# A nanobody against a Silicimonas nucleotidyltransferase family protein

The target, a nucleotidyltransferase family protein from Silicimonas sp., or possibly one domain of it: MFVVIPAAGASRRMRGRDKLNETIHGHTVLQRQTNRALCLGCPVLVCLPEGGGGREHSLTGLSVEIVNVPDAAEGLGATLRAAARQALRKYPEDAMLVLLPDVPDITFTDIQSVQAAFKAAGGKTAARATDSKNAPGTPLILPPRVWHKFTELSGDRGGREALDGEKIIGVPLKDDRATRDLDTPEDWAEWRLKSDIPD

The starting nanobody: QVQLVESGGGLVQAGGSLRLSCAASGSDFRKYSIGWYRQAPGKQREVVATSSQLGIALYADSVKGRFTISRDNDKNTVDLQMNNLKPEDTADYYCRAARNVPGKRPLEYWGQGTQVTVSS

Modelled complex:
């Protein structure tokens, strides 16, 4: 198994700030999510925009592989395509775990619960976290047969169409933690008032 | 290349406390994620707590607020303080070290385990 962290997207609603550089207890959002991925003990691919976009500093001293995404402005599909093309050279027979960097409520146990569901189903059926209302979120685990299709994604399709017709095991997580993202400074301010900020 | 030795297991009454210790030998201790897993009879092994290479503690939801992991990079130890123990905490507890090495497969090492029994 290897992890893909798609961190090449813009922070359009942050009014000039980069949401992935927001800090929680002295560490950036990107740094924290990358740390969770590294604790799994599998290869971690972090997708960055051309030139790193100032996000590469969150990764200093971390044993990750960088995926450069020069066409990231086309959308999440371009990021996943770049990640899949790079991963195909090293990890062609491994499952892909997609972990969005901007869902700060996801815990290490949440990631491992989706891994457990994927393994329990025999490792050939996709699995993903959902919120308590069955809305699809991350992490998302894909067998090789499925993520190999990402090498041909269009840039404006976030991998959703490559999953059409695929059976996906849903793993419901507590509340909206699988799907909550923070897009504005106000979202961040409200979220920081929580007393149970996850590790 | 890394050896892990657990200690501190035993029998304790519900509501009591135990402290587990994991001593690591080998190079590059600071580069490992080191944590505790447990396995109850007839169940799958599960994560309890992990101390990341960034020094961030990660906990299972079932133990958060009751258990505290601490890491000493000078002594090469990772301890698990277990408070307010419950019968469902009864398991074999294993220390695990994991590390990514660029261009290589990830490294993973396990200890032999230490048994914790919580009586009602």
């Amino acid at each position: 198994m290897f992890v893909v962290i798609p961190a090449a997207g813009a922070s359009r609603r942050m009014r000039g700030r980069d949401k992935l550089n927001e800090t929680i207890h002295g560490h950036t959002v990107l740094q924290r999510q990358t740390n969770r991925a590294l604790c799994l003990g599998c290869p971690v691919l972090v997708c960055l925009p051309e030139g790193g976009g100032g996000r590469e500093h969150s990764l200093t001293g971390l044993s990750v592989e960088i995926v450069n995404v020069p066409d990231a402005a086309e959308g999440l599909g371009a990021t996943l395509r770049a990640a899949a093309r790079q991963a195909l050279r090293k990890y062609p027979e491994d499952a892909m775990l997609v972990l969005l960097p901007d869902v700060p409520d996801i815990t290490f146990t949440d990631i491992q619960s989706v891994q457990a569901a994927f393994k329990a189903a025999g490792g050939k059926t996709a699995a993903r976290a959902t919120d308590s209302k069955n809305a699809p979120g991350t992490p998302l685990i894909l067998p090789p047969r499925v993520w190999h299709k990402f090498t041909e994604l269009s840039g404006d399709r976030g991998g959703r169409e490559a999953l059409d017709g695929e059976k996906i095991i849903g793993v419901p997580l507590k509340d909206d933690r699988a799907t909550r993202d923070l897009d504005t400074p106000e979202d961040w301010a409200e979220w920081r008032l929580k007393s149970d900020i996850p590790d | 290349q890394v050896q892990l030795v657990e200690s501190g297991g035993g029998l304790v009454q519900a509501g009591g406390s135990l402290r587990l210790s994991c001593a690591a030998s080998g190079s590059d201790f600071r580069k490992y994620s080191i944590g505790w897993y447990r396995q109850a009879p007839g169940k799958q092994r599960e994560v309890v707590a992990t101390s990341s290479q960034l020094g961030i503690a990660l906990y299972a939801d079932s133990v958060k607020g009751r258990f505290t992991i601490s890491r000493d990079n000078d002594k090469n130890t990772v301890d698990l303080q277990m408070n307010n123990l419950k019968p469902e905490d009864t398991a074999d507890y294993y220390c695990r070290a994991a590390r990514n090495v660029p261009g290589k497969r990830p490294l993973e090492y396990w200890g032999q385990g230490t048994q914790v029994t919580v009586s009602s």

The site centers on a target helix bearing Q31, R32, N35, R36, L38, C39 and L40. Around it lie a loop from G41 to P43, another from T60 to V64, and a second helix carrying F108 and Q112. The binder's CDR2 lies along the first helix, S33 of CDR1 touches the target's C39, and CDR3 reaches the loops. Numbering is sequential along each chain, without an antibody scheme.

All structures and binding effects described here are computed, not measured. Each round alters the running best, which is initially the starting nanobody.

## Round 1: S to L at position 33

Think of this replacement as a downgrade to predicted binding. Like the serine, leucine rests against the target's C39. Binder CDR3 gains backbone hydrogen bonds to the target's S63 and E65, but binder Y37 and V47 lose the target's Q112, and binder L54 leaves the target's N35. The extra bulk may shift how the nanobody sits. S33 stays.

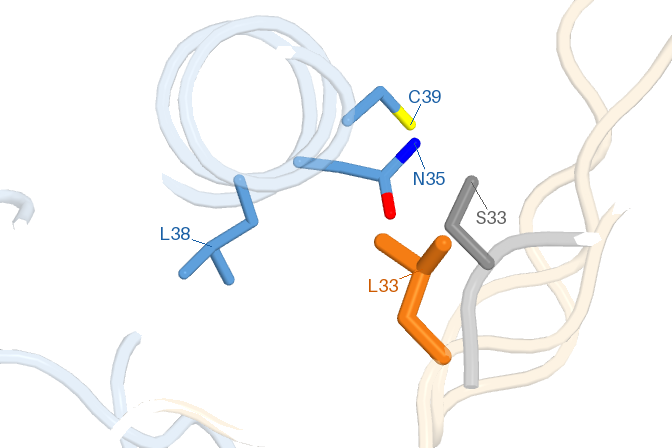
S to L at position 33 near target N35, L38 and C39, with the old side chain gray, the new one orange and target residues blue. Here and below, any dashes link polar atoms that lie close in one sampled model; the description keeps to bonds found in a majority of the models.

## Round 2: S to L at position 52

With leucine in place, the binder is predicted to fall far short of the running best. The serine hydrogen-bonds to the target's N35, whereas the variant has no reliable modelled pose. Leucine cannot make that bond and probably crowds the helix. S52 stays.

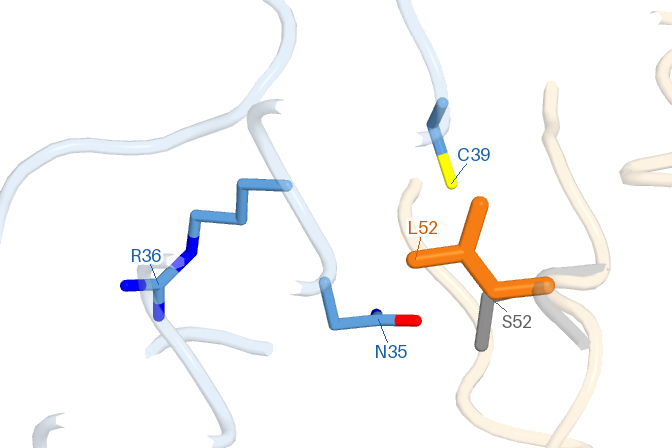
S to L at position 52, laid onto the earlier design's pose, near target N35, R36 and C39.

## Round 3: N to V at position 100

The predicted binding outlook for this replacement is positive. In CDR3, the asparagine touches the target's L38 and hydrogen-bonds to the backbone of C42. Valine gives up the bond and nestles against the target's L38, G41 and C42. A compact nonpolar group seems to suit this patch better than an amide, which is costly to strip of water. V100 joins the running best.

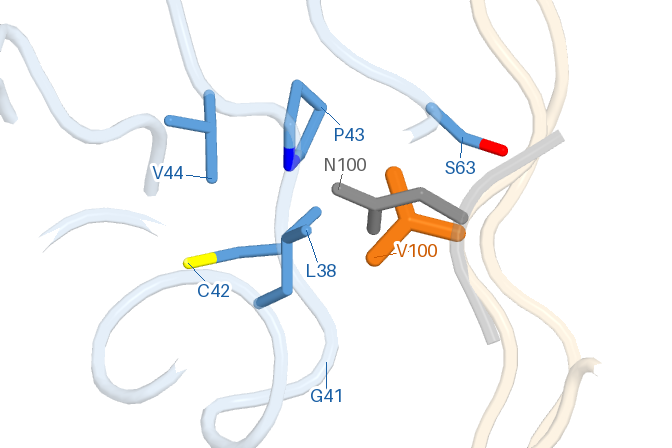
N to V at position 100, with target L38, G41, C42 and P43.

## Round 4: L to A at position 58 and Y to W at position 59

This variant's modelled grip on the target is looser than before. Binder L58 spans the target's R36, C39, F108 and D199, while alanine reaches only F108. Position 59 merely grazes the target with either ring, and binder Y37 loses its hydrogen bond to the target's Q112. Lost packing at 58 is a plausible cause, but the two effects cannot be separated. Neither replacement is kept.

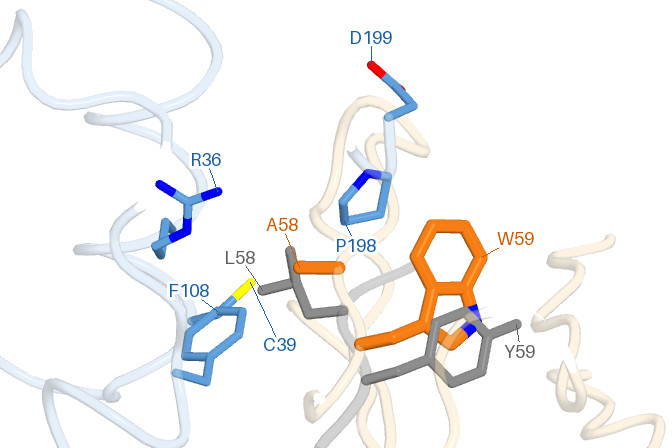
L to A at position 58 and Y to W at position 59, with target R36, C39, F108 and D199.

## Round 5: L to M at position 58

Relative to the running best, methionine makes the predicted interaction neither stronger nor weaker. It preserves leucine's contacts with the target's R36, C39 and F108, though not D199. Two nonpolar side chains of similar volume apparently do much the same job here. L58 stays.

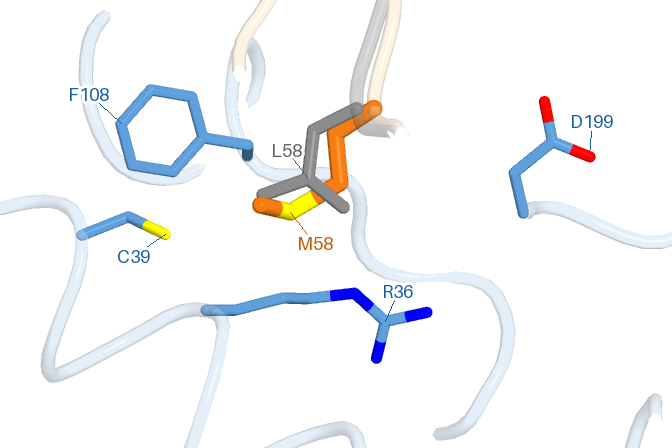
L to M at position 58, with target R36, C39, F108 and D199.

## Round 6: S to K at position 33

Think of lysine here as a major downgrade to predicted binding. Serine sits against the target's C39, but the lysine variant cannot be placed with confidence. A long, charged side chain probably finds neither room nor a countercharge there. S33 stays.

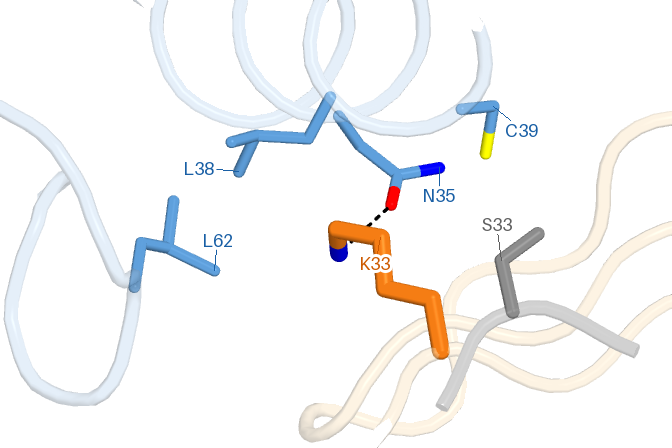
S to K at position 33, near target N35, L38, C39 and L62.

## Round 7: I to Y at position 56 and G to Q at position 103

With both in place, the binder is predicted to underperform the running best. Tyrosine keeps isoleucine's contact with the target's H27, adds R32, N35 and D199, and hydrogen-bonds to R32 and the D199 backbone. Position 103 remains peripheral. Elsewhere, binder D61 loses its salt bridge to the target's R177, and binder Y37 its bond to the target's Q112. Local gains may be outweighed by distant losses, though neither replacement can be singled out. Both are dropped.

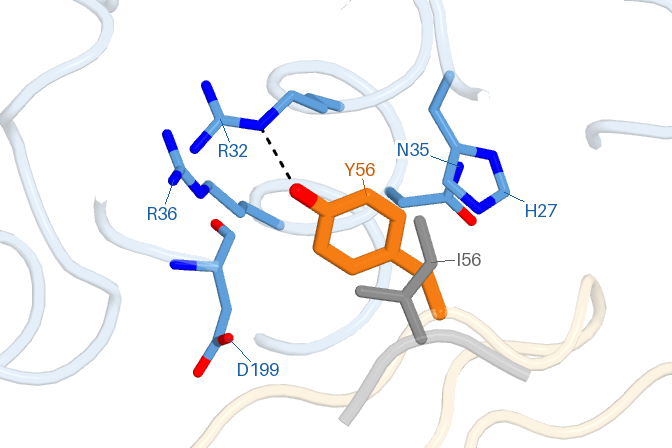
I to Y at position 56, with target H27, R32, N35 and D199.

## Round 8: L to Y at position 54

The predicted binding outlook for this replacement is strongly negative. Leucine lies against the target's Q31, N35 and L62. Tyrosine keeps L62 but turns toward L38 and G61, hydrogen-bonding to the backbone of G61 and S63. Binder S52 loses its bond to the target's N35, and binder S33 leaves the target's C39. The ring seems too large to fit without unsettling its neighbors. L54 stays.

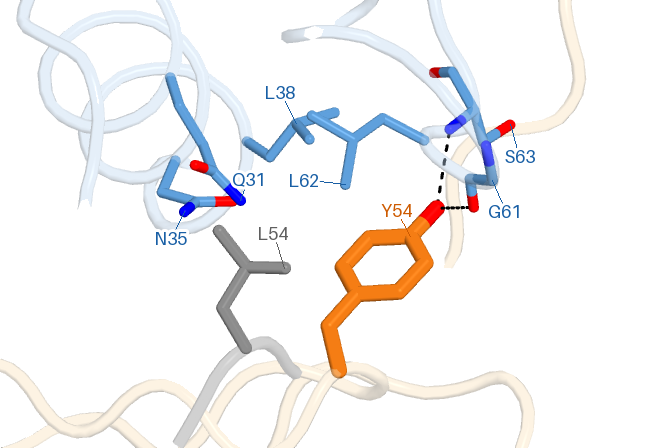
L to Y at position 54, with target Q31, N35, L38, G61, L62 and S63.

## Round 9: R to L at position 96

This variant's modelled grip is much looser than before. The CDR3 arginine hydrogen-bonds to the backbone of the target's C39 and L40, at the end of the helix, where carbonyl oxygens tend to be exposed. Leucine makes no lasting contact, and other binder contacts with the target's C39 and Q112 disappear. That wider disturbance may contribute to the decline. R96 stays.

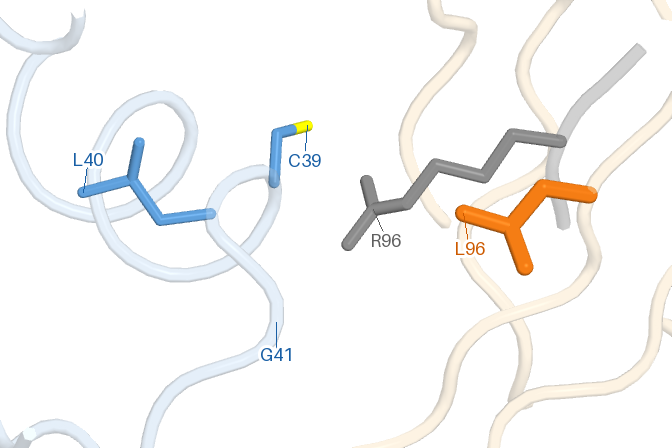
R to L at position 96, with target C39, L40 and G41.

## Round 10: L to Q at position 54

Relative to the running best, glutamine makes the predicted interaction stronger. It retains leucine's packing against the target's N35 and L62 and adds hydrogen bonds to Q31, N35 and the T60 backbone. Binder S52 and I56 also gain contact with the helix. A slender amide that both donates and accepts hydrogen bonds appears to match this polar spot without tyrosine's bulk. Q54 joins the running best.

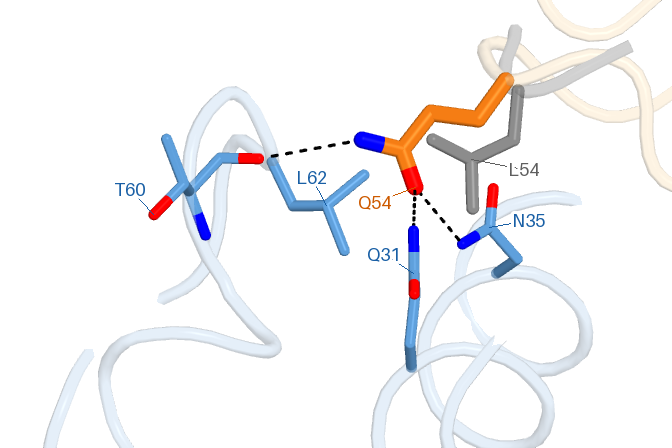
L to Q at position 54, with target Q31, N35, T60 and L62.

## Round 11: L to D at position 58 and A to V at position 98

Think of this pair as an upgrade to predicted binding. Where leucine offered only packing, aspartate forms a salt bridge with the target's R36 and a hydrogen bond to the F108 backbone, while touching T107 and F108. Its charge is well suited to the start of a helix, where backbone NH groups lack partners. In CDR3, alanine only brushes the target's C39 and G41, whereas valine sits firmly against both. Either replacement, or both, could account for the gain. D58 and V98 join the running best.

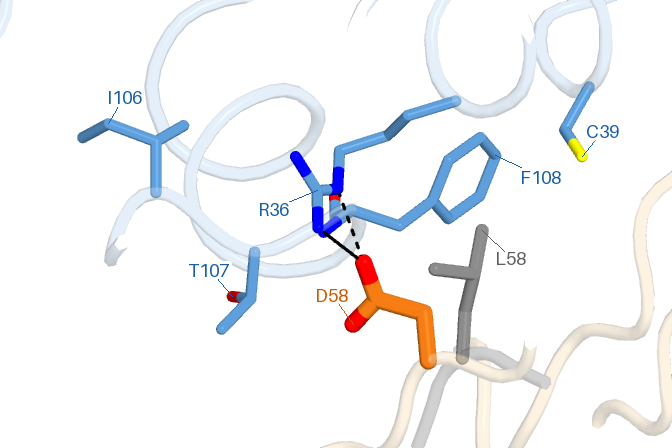
L to D at position 58, with target R36, C39, T107 and F108.

## Round 12: I to N at position 56 and V to M at position 100

With these in place, the binder is predicted to badly underperform the running best. Binder I56 had lain against the target's H27, R32 and N35, and binder V100 against its L38, G41 and C42. The variant yields no dependable pose. Asparagine may supply too little nonpolar surface, or methionine may be too long for its patch. Neither is kept.

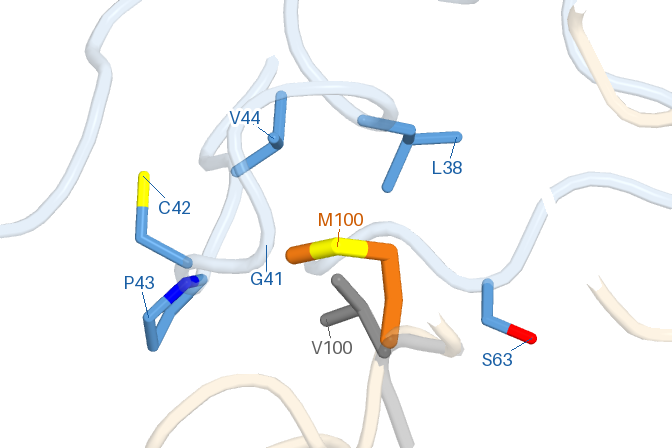
V to M at position 100, laid onto the earlier design's pose, near target L38, G41, C42 and P43.

## Round 13: R to Y at position 96

The predicted binding outlook for this replacement is neutral. Tyrosine forfeits arginine's hydrogen bonds to the target's C39 and L40 backbone and finds no stable contact of its own. Those bonds are therefore not always essential. The contacts do not settle why leucine fared so much worse, although it was tried before positions 54, 58 and 98 changed. R96 stays.

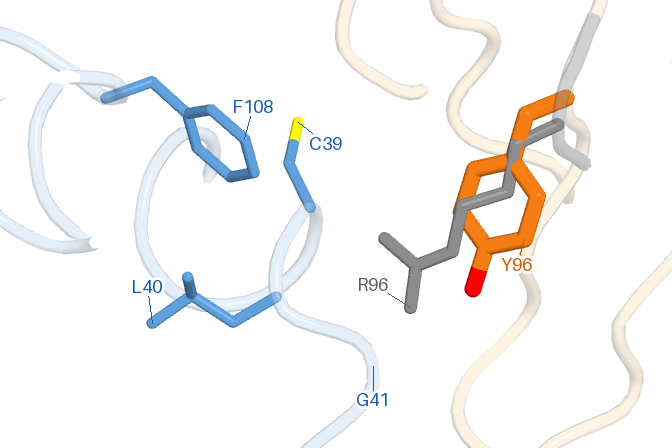
R to Y at position 96, with target C39, L40, G41 and F108.

## Round 14: T to N at position 50 and I to M at position 56

This variant's modelled grip is about as tight as before. Asparagine touches the target's F108 just as threonine does. Methionine covers the target's H27, R32 and N35 as isoleucine does, and adds Q31. Preserved packing plausibly explains the tie, though opposing effects could cancel. T50 and I56 stay.

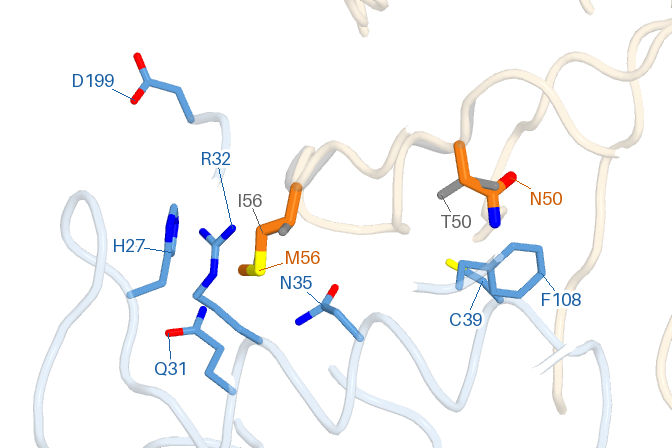
T to N at position 50 and I to M at position 56, with target H27, Q31, R32, N35 and F108.

## Round 15: S to N at position 33

Relative to the running best, asparagine leaves the predicted interaction essentially unchanged. It keeps serine's contact with the target's C39 and also reaches L38. Together with the leucine and lysine results, this suggests that the position tolerates small, neutral polar groups. S33 stays.

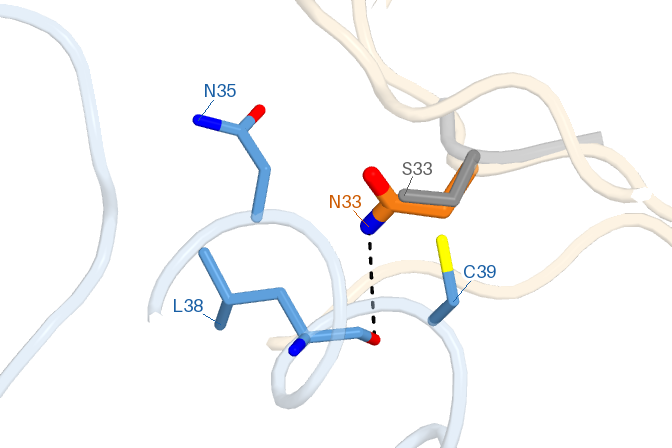
S to N at position 33, with target N35, L38 and C39.

## The resulting design

The overall best comes from round 11 and carries Q54, D58, V98 and V100. It is predicted to bind far better than the starting nanobody, with a confidently modelled interface.

Its sequence: QVQLVESGGGLVQAGGSLRLSCAASGSDFRKYSIGWYRQAPGKQREVVATSSQQGIADYADSVKGRFTISRDNDKNTVDLQMNNLKPEDTADYYCRAVRVVPGKRPLEYWGQGTQVTVSS

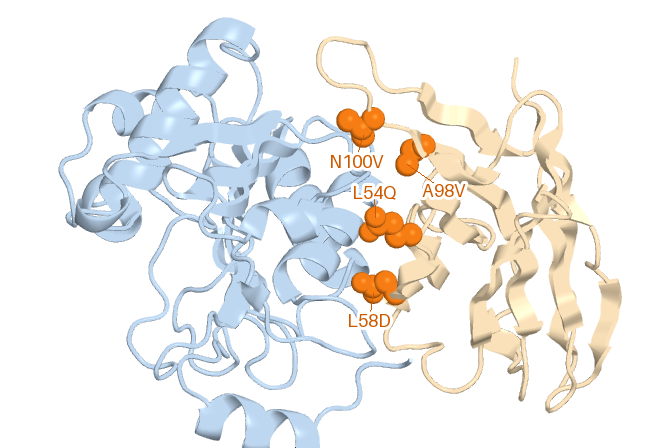
The whole final complex, with the target pale blue, the binder pale orange and side chains that differ from the start as orange spheres.

## What this target wants from a binder

Along the target's Q31 and N35, the predictions favor hydrogen-bonding side chains of modest bulk: serine at binder position 52 and glutamine at 54. Beside them, position 56 does well with isoleucine and appears to accept methionine.

Over the target's L38 to C42, they favor compact nonpolar packing, with valine at binder position 100. Valine at 98 and aspartate at 58, the latter facing the target's R36 and F108 backbone, are favored as a pair. Binder position 33 is best left small and uncharged, and 96 can be arginine or, in the improved design, tyrosine.

The predictions argue against leucine at 33, 52 or 96, lysine at 33 and tyrosine at 54. They also disfavor three pairs, without showing which member is responsible: A58 with W59, Y56 with Q103, and N56 with M100. Extra bulk deserves particular caution, since a side chain that gains contacts of its own can cost the binder others across the site.